Nanobody design against a Spirurina SH2 domain-containing protein

A loop phenylalanine is the most distinctive residue of this site on an SH2 domain-containing protein from Spirurina. Four side chains of the starting nanobody gather around it.

Target sequence: MHCRTEWIYPIDENLEKQLRQVAYFCRFAHRNNVISALLEQSEGAFVIRLSESKRKCLALSVRVPFSHNPTGVSHYLIIRNNNGFKLRGSNKYFPSIPMLVTHHSVMPEQLPCRLIFAHWGNRWKCTETNNNYDYPPNDNDDKCSKVGNDNQ

Starting nanobody: QVQLVESGGGLVQPGGSLRLSCAASGFAINSALMGWYRQAPGKQRELVARFYRDRALWYADSVKGRFTISGDNAKNTVYLQMNSLKPEDTAVYYCNAIDFGSGRGSRPIFYWGQGTQVTVSS

Modelled complex:
């Protein structure tokens, strides 16, 4: 496990603009708001968010089966390097975040369930304004954790 | 501090009913992921039901249709209504609360009650 050797900042201006067009991305989502929103959704619902770490990693938060994780929500680190984007611990790279999530909606790989594109309606409130301290450092996003398992 | 206190266990005949209660203190039940586990002799503890805010989220297949989890925010209490009880339901039942936290470096904290014995015997 080498979190530091292939690290690249996962978001640039172009990628962020593209991600703002999708319903599942919320850059500065508060962790508890993400968990609360996902607990009200079916297994496989997910949010892509900025992990609050010194490396500014992306995270994939997924509503997972309670048999897999008793909390019902698992968090997975997304790594970017010269080969593209991947889930940490996987060898599969994708050219874009939309392609990564679309793939895992068909082939879960290390995830405990397939991703689904949830209809959030008015239940999900993602604000992008002035909330740098609403997204605390996510030690679990930066820690060496089990791939495709409970990522606290 | 956080405390969970179970009650309502006892001895019951097959086909009977019991209602377990889990009184919570030190936090509001609508701020946590609530649940019931059970542990039969010689077996691992297993999740029975999950409850969040105002909804049951999940039941184990072995109890679907017979057990109902619910909450009362005014009493800060979670319940497990157990109907059509079978000898296989004999276990110690534990209330569980998961607090996800909100600060920097937060990770979930699991709270457990002391358990209440349920015995279903012919």
């Amino acid at each position: 496990m080498h979190c530091r050797t292939e690290w690249i900042y996962p978001i640039d201006e172009n990628l962020e603009k593209q991600l703002r067009q999708v319903a599942y991305f919320c850059r500065f989502a508060h962790r508890n708001n993400v968990i609360s929103a996902l607990l009200e959704q079916s297994e496989g619902a997910f949010v892509i968010r900025l992990s609050e770490s010194k490396r500014k990693c992306l995270a994939l938060s997924v509503r997972v089966p309670f048999s897999h994780n008793p909390t019902g929500v698992s968090h997975y680190l997304i790594i970017r390097n010269n080969n593209g984007f991947k889930l940490r611990g996987s060898n599969k790279y994708f050219p874009s975040i939309p392609m990564l999530v679309t793939h895992h909606s068909v082939m879960p790989e290390q995830l405990p369930c397939r991703l689904i594109f949830a209809h959030w309606g008015n239940r999900w409130k993602c604000t992008e304004t002035n909330n740098n301290y609403d997204y605390p450092p996510n030690d679990n996003d930066d820690k060496c954790s089990k791939v495709g398992n409970d990522n606290q | 501090q956080v405390q969970l206190v179970e009650s309502g266990g006892g001895l019951v005949q097959p086909g009977g009913s019991l209602r377990l209660s889990c009184a919570a203190s030190g936090f509001a039940i609508n701020s946590a992921l609530m649940g019931w586990y059970r542990q039969a002799p010689g077996k691992q503890r297993e999740l029975v039901a999950r409850f969040y805010r105002d909804r049951a989220l999940w039941y184990a297949d072995s109890v679907k249709g017979r057990f109902t989890i619910s909450g009362d925010n005014a009493k800060n209490t979670v319940y497990l209504q157990m109907n059509s009880l079978k000898p296989e339901d004999t276990a110690v039942y534990y209330c569980n609360a998961i607090d996800f936290g909100s600060g920097r470096g937060s990770r979930p904290i699991f709270y457990w009650g002391q358990g209440t014995q349920v015995t279903v015997s012919s």

All structures and binding effects described here are computed predictions, and none comes from a laboratory measurement. Residues are numbered sequentially along each chain, not by an antibody scheme.

That phenylalanine, target Phe66, meets binder Leu47, Arg50, Leu57 and Trp58. Nearby, target Thr71 is surrounded by Leu33 of CDR1 and several CDR3 residues. A target helix presents Asn32, Ile35, Ser36, Leu39 and Glu40 to CDR2 and CDR3. Each round makes one or more mutations in the parent, the best nanobody so far.

Round 1. Arg50→Ile replaces a CDR2 side chain that lies against target Phe66 and hydrogen-bonds to the backbone of target Pro70. The modelled interface improves, and this design becomes the parent. Ile50 keeps only the Phe66 contact, while binder Arg55 gains a salt bridge with target Glu40 and binder Arg104 meets target Glu52. The benefit may come from these adjustments elsewhere.

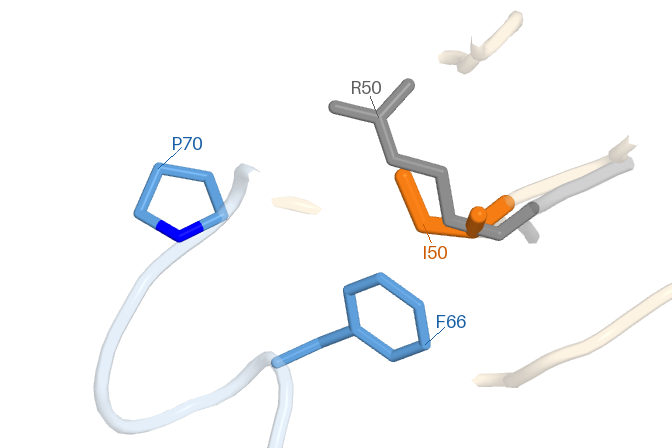
Arg50→Ile beside target Phe66 and Pro70, with the old side chain gray, the new one orange and target residues blue. Throughout, dashed lines are the polar contacts of just the one model drawn; the description keeps to bonds found in a majority of the models.

Round 2. Ile98→Ala and Phe110→Tyr alter two CDR3 residues resting on target Thr71, with Phe110 also touching target Pro70. The variant is predicted to bind worse. Ala98 has no stable contact, Tyr110 retains only Thr71, and the nanobody shifts position. Lost bulk around Thr71 is a plausible cause, though the two mutations cannot be separated.

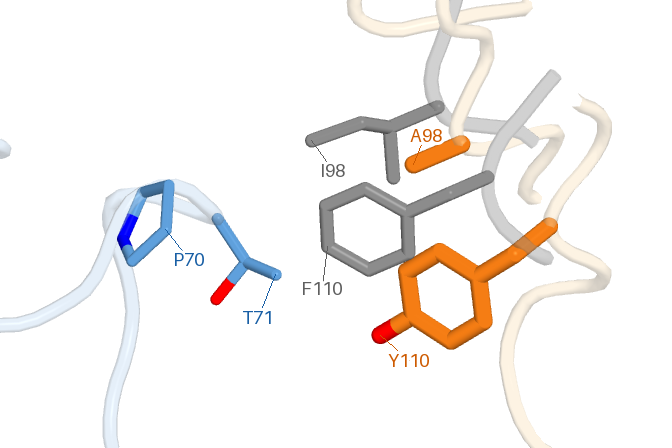
Ile98→Ala and Phe110→Tyr with target Pro70 and Thr71.

Round 3. Arg53→Lys, Gly101→Ser and Ser102→Glu come together. Arg53 forms a salt bridge with target Glu40, and the Gly101 backbone hydrogen-bonds to target Asn32, which Ser102 only grazes. The combination is predicted to be damaging. Both bonds disappear, and Glu102 finds no lasting partner. Lysine keeps the charge but may lack arginine's reach, and either lost bond could contribute.

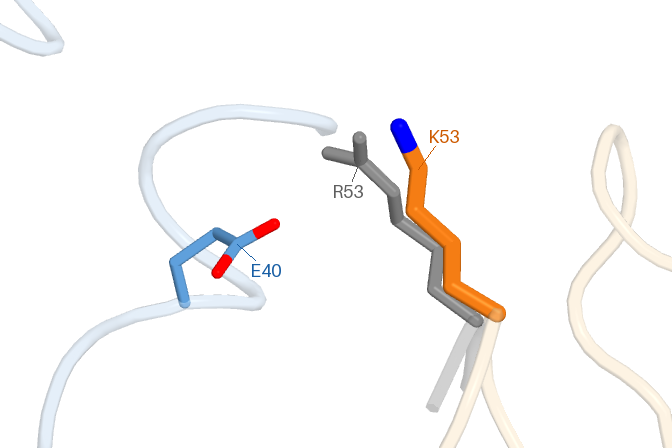
Arg53→Lys with target Glu40.

Round 4. Arg53→Tyr, on its own, puts an aromatic ring in place of that partner of target Glu40. The modelled interface deteriorates sharply. Tyr53 makes no persistent contact, and binder Arg55 also loses its salt bridge and hydrogen bond to Glu40. This acidic spot on the helix appears to need positive charge opposite it.

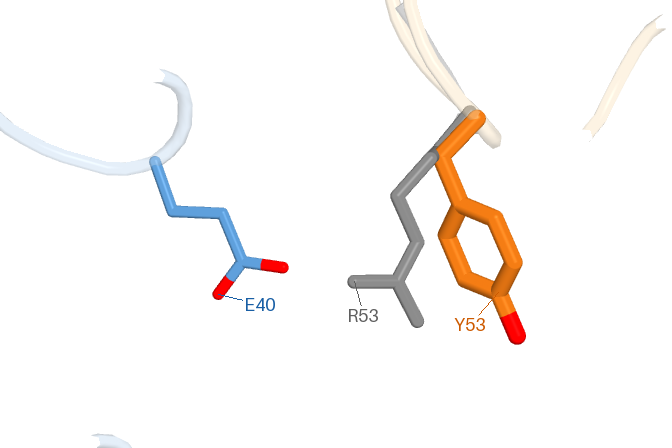
Arg53→Tyr with target Glu40.

Round 5. Leu57→Phe changes a contact with target Phe66, and Ser106→Tyr changes a residue whose backbone hydrogen-bonds to target Arg31. Predicted binding is far worse. The nanobody can no longer be placed reliably, so there are no new contacts to interpret. Either ring might be too bulky for its position.

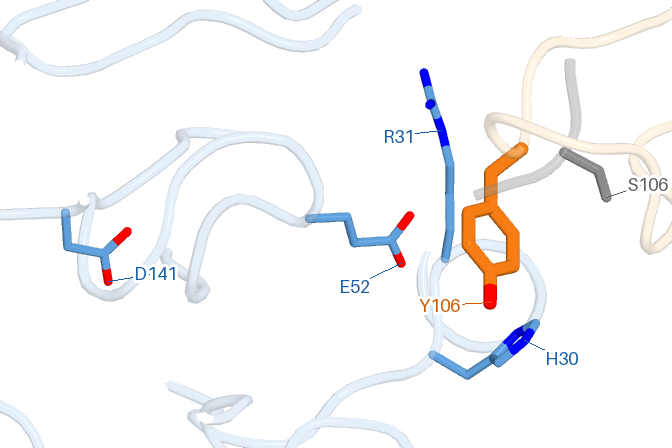
Ser106→Tyr with target His30, Arg31, Glu52 and Asp141.

Round 6. Gly105→Asn adds a side chain where CDR3 brushes target Arg31 and Glu52. The mutation is predicted to be tolerated, without benefit, and the parent stays. Asn105 settles against target Ser53, but binder Arg104 leaves target Glu52 and binder Arg55 loses its hydrogen bond to the target Glu40 backbone. The gain and losses may cancel.

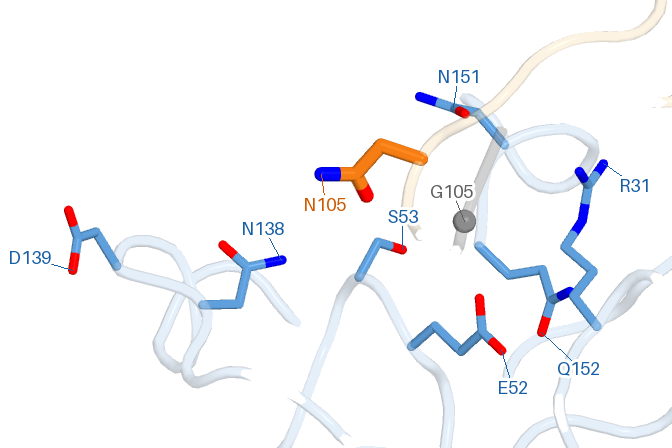
Gly105→Asn with target residues including Arg31, Glu52 and Ser53.

Round 7. Tyr52→Ile removes a CDR2 side chain that hydrogen-bonds to target Ser36 and leans on target Leu39. This is predicted to be severely damaging. No dependable bound arrangement emerges. The cause could be the missing hydroxyl, the missing ring or the branched shape of isoleucine.

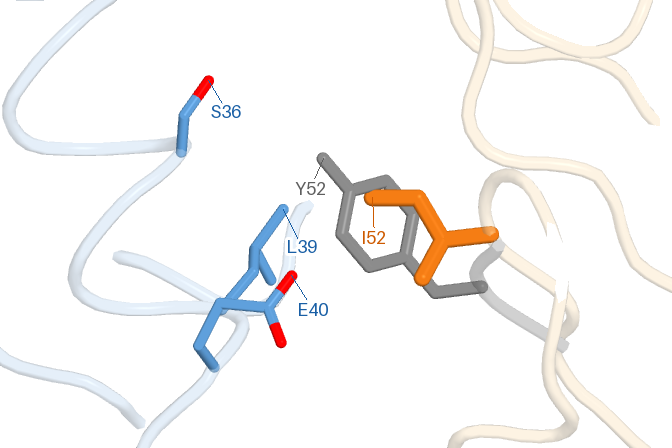
Tyr52→Ile with target Ser36, Leu39 and Glu40.

Round 8. Tyr52→Phe removes only the hydroxyl, the group that bonds to target Ser36. Predicted binding is essentially unchanged, and the parent keeps tyrosine. Phe52 lies against target Ser36 and Leu39. Together with round 7, this suggests that the ring's fit against the helix matters more than the hydrogen bond.

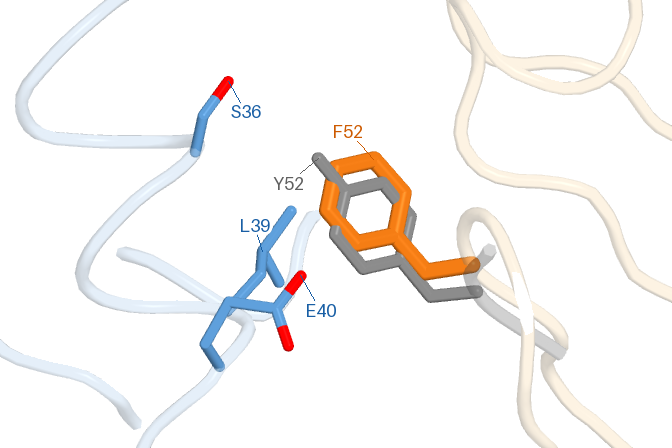
Tyr52→Phe with target Ser36, Leu39 and Glu40.

Round 9. Trp58→Leu shrinks one of the CDR2 side chains around target Phe66. The variant is predicted to bind much worse, and its position on the target becomes uncertain. Leucine is also hydrophobic, so the likely requirement is the broad aromatic surface of tryptophan.

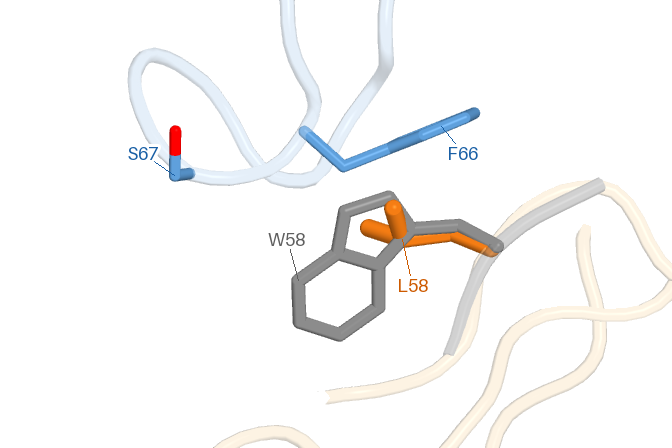
Trp58→Leu, laid onto the parent's pose, with target Phe66 and Ser67.

Round 10. Leu57→Met and Pro108→Glu change residues touching target Phe66 and Thr71, respectively. The pair is predicted to be advantageous, and both join Ile50 in the parent. Each keeps its contact, and Glu108 adds a salt bridge with target Arg31, although binder Phe100 leaves Thr71. The new charge pair is an attractive explanation, but flexible methionine may also help.

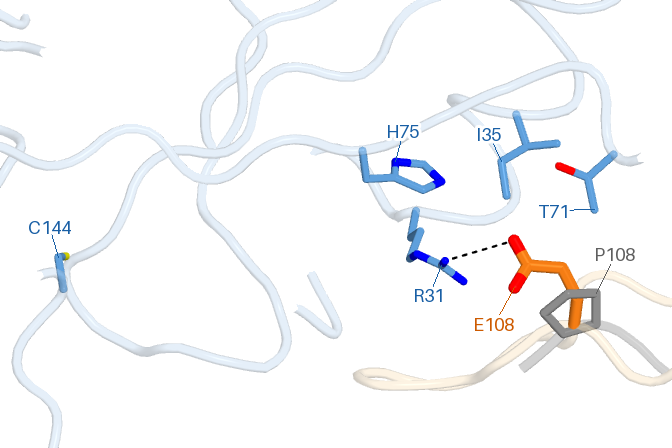
Pro108→Glu with target residues including Arg31, Ile35 and Thr71.

Round 11. Phe100→Asp replaces a ring covering target Ile35 and Leu39, while Arg107→Phe replaces a residue that scarcely reaches target Arg31. A large deterioration of the modelled interface follows. Asp100 only skims the helix, Phe107 meets Ile35, and the nanobody shifts, losing CDR3 backbone hydrogen bonds to target Arg31, Asn32 and Glu52. A small charged group probably suits this hydrophobic patch poorly, though Phe107 may share the blame.

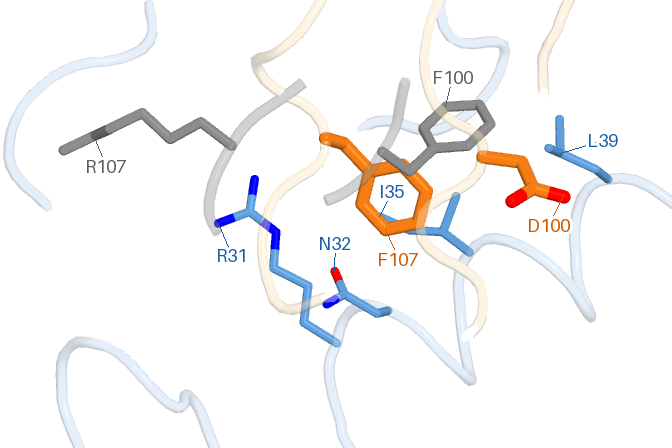
Phe100→Asp and Arg107→Phe, with the parent laid onto the new pose, near target Arg31, Asn32, Ile35 and Leu39.

Round 12. Ile50→Arg restores the starting residue at a contact with target Phe66. The reversal is predicted to be neutral, so Ile50 stays. Arg50 touches Phe66 and recovers its hydrogen bond to target Pro70, while packing elsewhere is both gained and lost. The advantage of isoleucine in round 1 seems to depend on the surrounding sequence.

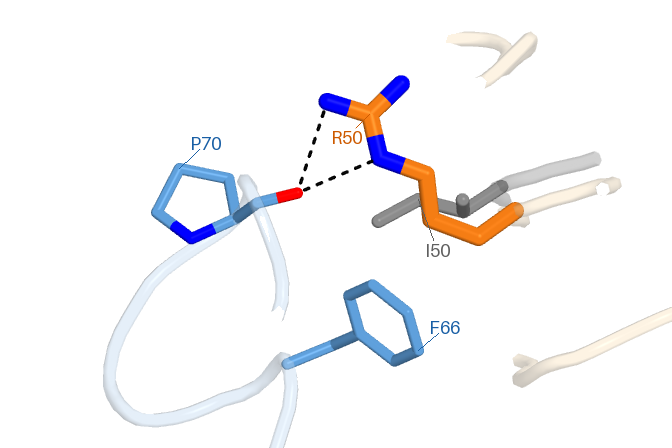
Ile50→Arg with target Phe66 and Pro70.

Round 13. Phe100→Leu trims the side chain over target Ile35 and Leu39, and Ile109→Thr changes a residue with no regular target contact. The modelled interface holds about level, and neither mutation is kept. Leu100 retains Ile35 alone, while new contacts, including binder Trp58 with target Ser67, may compensate. A nonaromatic hydrophobic residue appears workable at position 100.

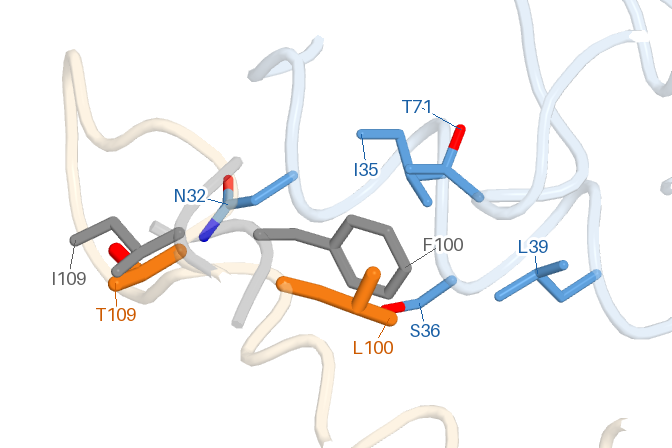
Phe100→Leu and Ile109→Thr with target residues including Ile35, Leu39 and Thr71.

Round 14. Gly103→Thr alters a residue in marginal contact with target Glu52, and Phe110→Pro removes a ring from target Thr71. Predicted binding weakens. Neither new residue holds on to the target, and CDR3 loses backbone hydrogen bonds to target Arg31, Asn32 and Glu52. Both mutations restrict the backbone, so a reshaped loop may add to the cost of the missing ring.

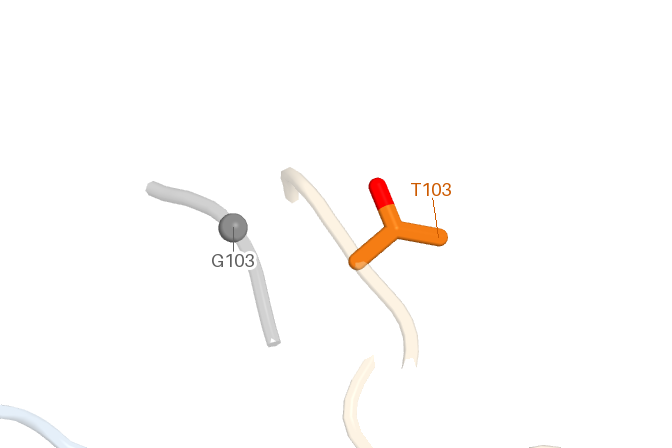
Gly103→Thr, with the parent laid onto the new pose and no target residue close enough to draw.

Round 15. Tyr52→Leu, Arg107→Gln and Phe110→Met affect contacts with target Leu39, Arg31 (a faint one) and Thr71, respectively. Together they are predicted to be damaging. Leu52 still meets Leu39 and Gln107 remains peripheral, but Met110 gives up Thr71, and binder Leu33 parts from target Leu39 and Phe66. Losing either aromatic ring could explain the looser fit.

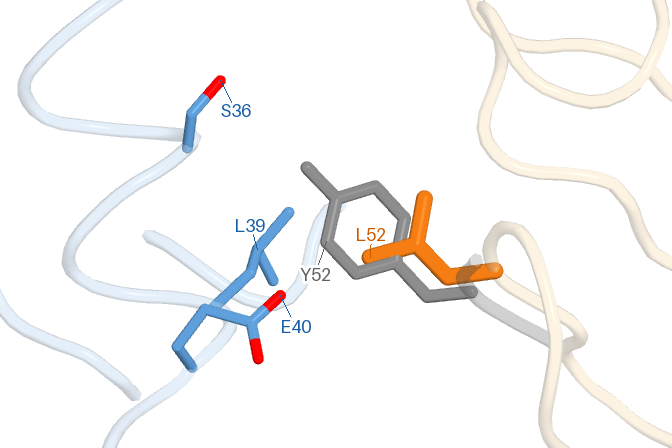
Tyr52→Leu with target Ser36, Leu39 and Glu40.

Round 16. Glu108→Leu exchanges the acid that pairs with target Arg31 and touches target Thr71 for a nonpolar residue. The modelled interface deteriorates. Leu108 makes only glancing contact with target Ile35 and Thr71, and the salt bridge is gone. Because this mutation stands alone, it supports the inference that the charge pair contributes in round 10.

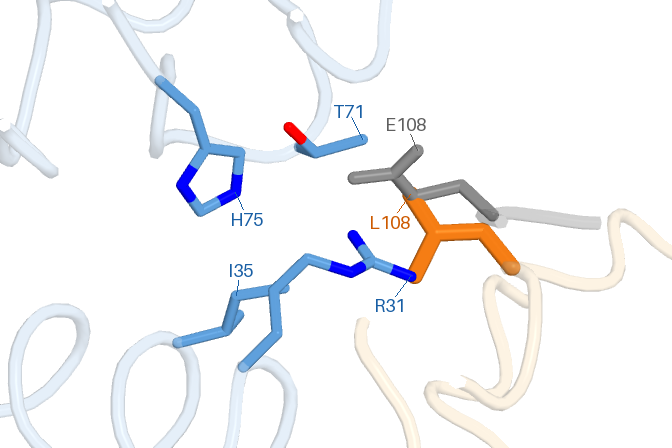
Glu108→Leu with target Arg31, Ile35, Thr71 and His75.

Round 17. Ala28→Pro, Ile50→Arg and Ile98→Phe span the three CDRs. Ala28 has no consistent target contact, Ile50 touches target Phe66, and Ile98 touches target Thr71. The variant is predicted to bind better, and all three mutations are kept. Pro28 stays out of contact, Arg50 again bonds to the target Pro70 backbone, and Phe98 rests on Thr71. Binder Arg53 also gains a hydrogen bond to target Ser36. Arg50 alone is neutral in round 12, so the gain may reflect fuller packing by Phe98, a stiffer CDR1 or the combination.

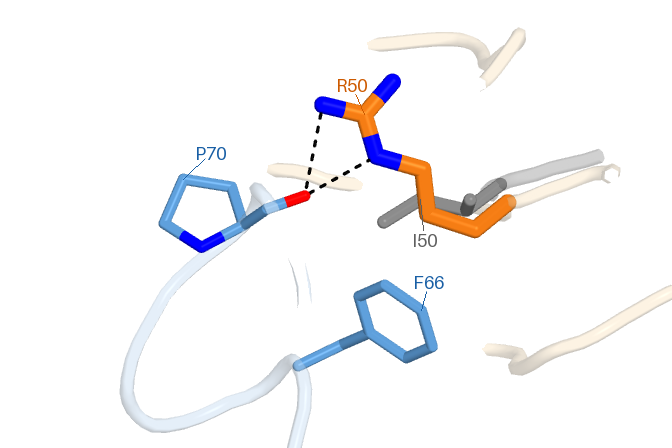
Ile50→Arg beside target Phe66 and Pro70.

The round 17 design is the best overall, with a confidently modelled interface and far better predicted binding than the start. It carries Ala28→Pro, Leu57→Met, Ile98→Phe and Pro108→Glu, with position 50 back at arginine.

Final nanobody: QVQLVESGGGLVQPGGSLRLSCAASGFPINSALMGWYRQAPGKQRELVARFYRDRAMWYADSVKGRFTISGDNAKNTVYLQMNSLKPEDTAVYYCNAFDFGSGRGSREIFYWGQGTQVTVSS

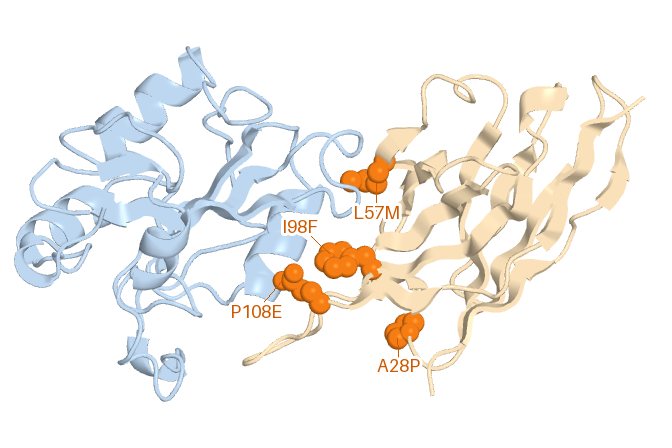
The final complex, with the target pale blue, the binder pale orange and side chains that differ from the start as orange spheres.

On the target's loop, the predictions favor large packing surfaces. Target Phe66 is best served by binder Trp58 and Met57, with arginine or isoleucine at 50. Target Thr71 is covered by binder Leu33, Phe98 and Phe110, although neither Phe98 nor Met57 is tested alone.

Along the target's helix, they favor an aromatic ring at binder position 52 and a hydrophobic side chain at 100, facing the patch formed by target Ile35 and Leu39. Complementary charges flank that patch, with binder Arg53 and Arg55 opposite target Glu40 and binder Glu108 opposite target Arg31.

The clearest binder changes to avoid, each predicted to be damaging alone, are isoleucine at 52, tyrosine at 53 and leucine at 58 or 108. Combined mutations also argue, less directly, against shrinking 98, placing an acid at 100, replacing Phe110, adding rings at both 57 and 106, or replacing the glycines at 101 and 103.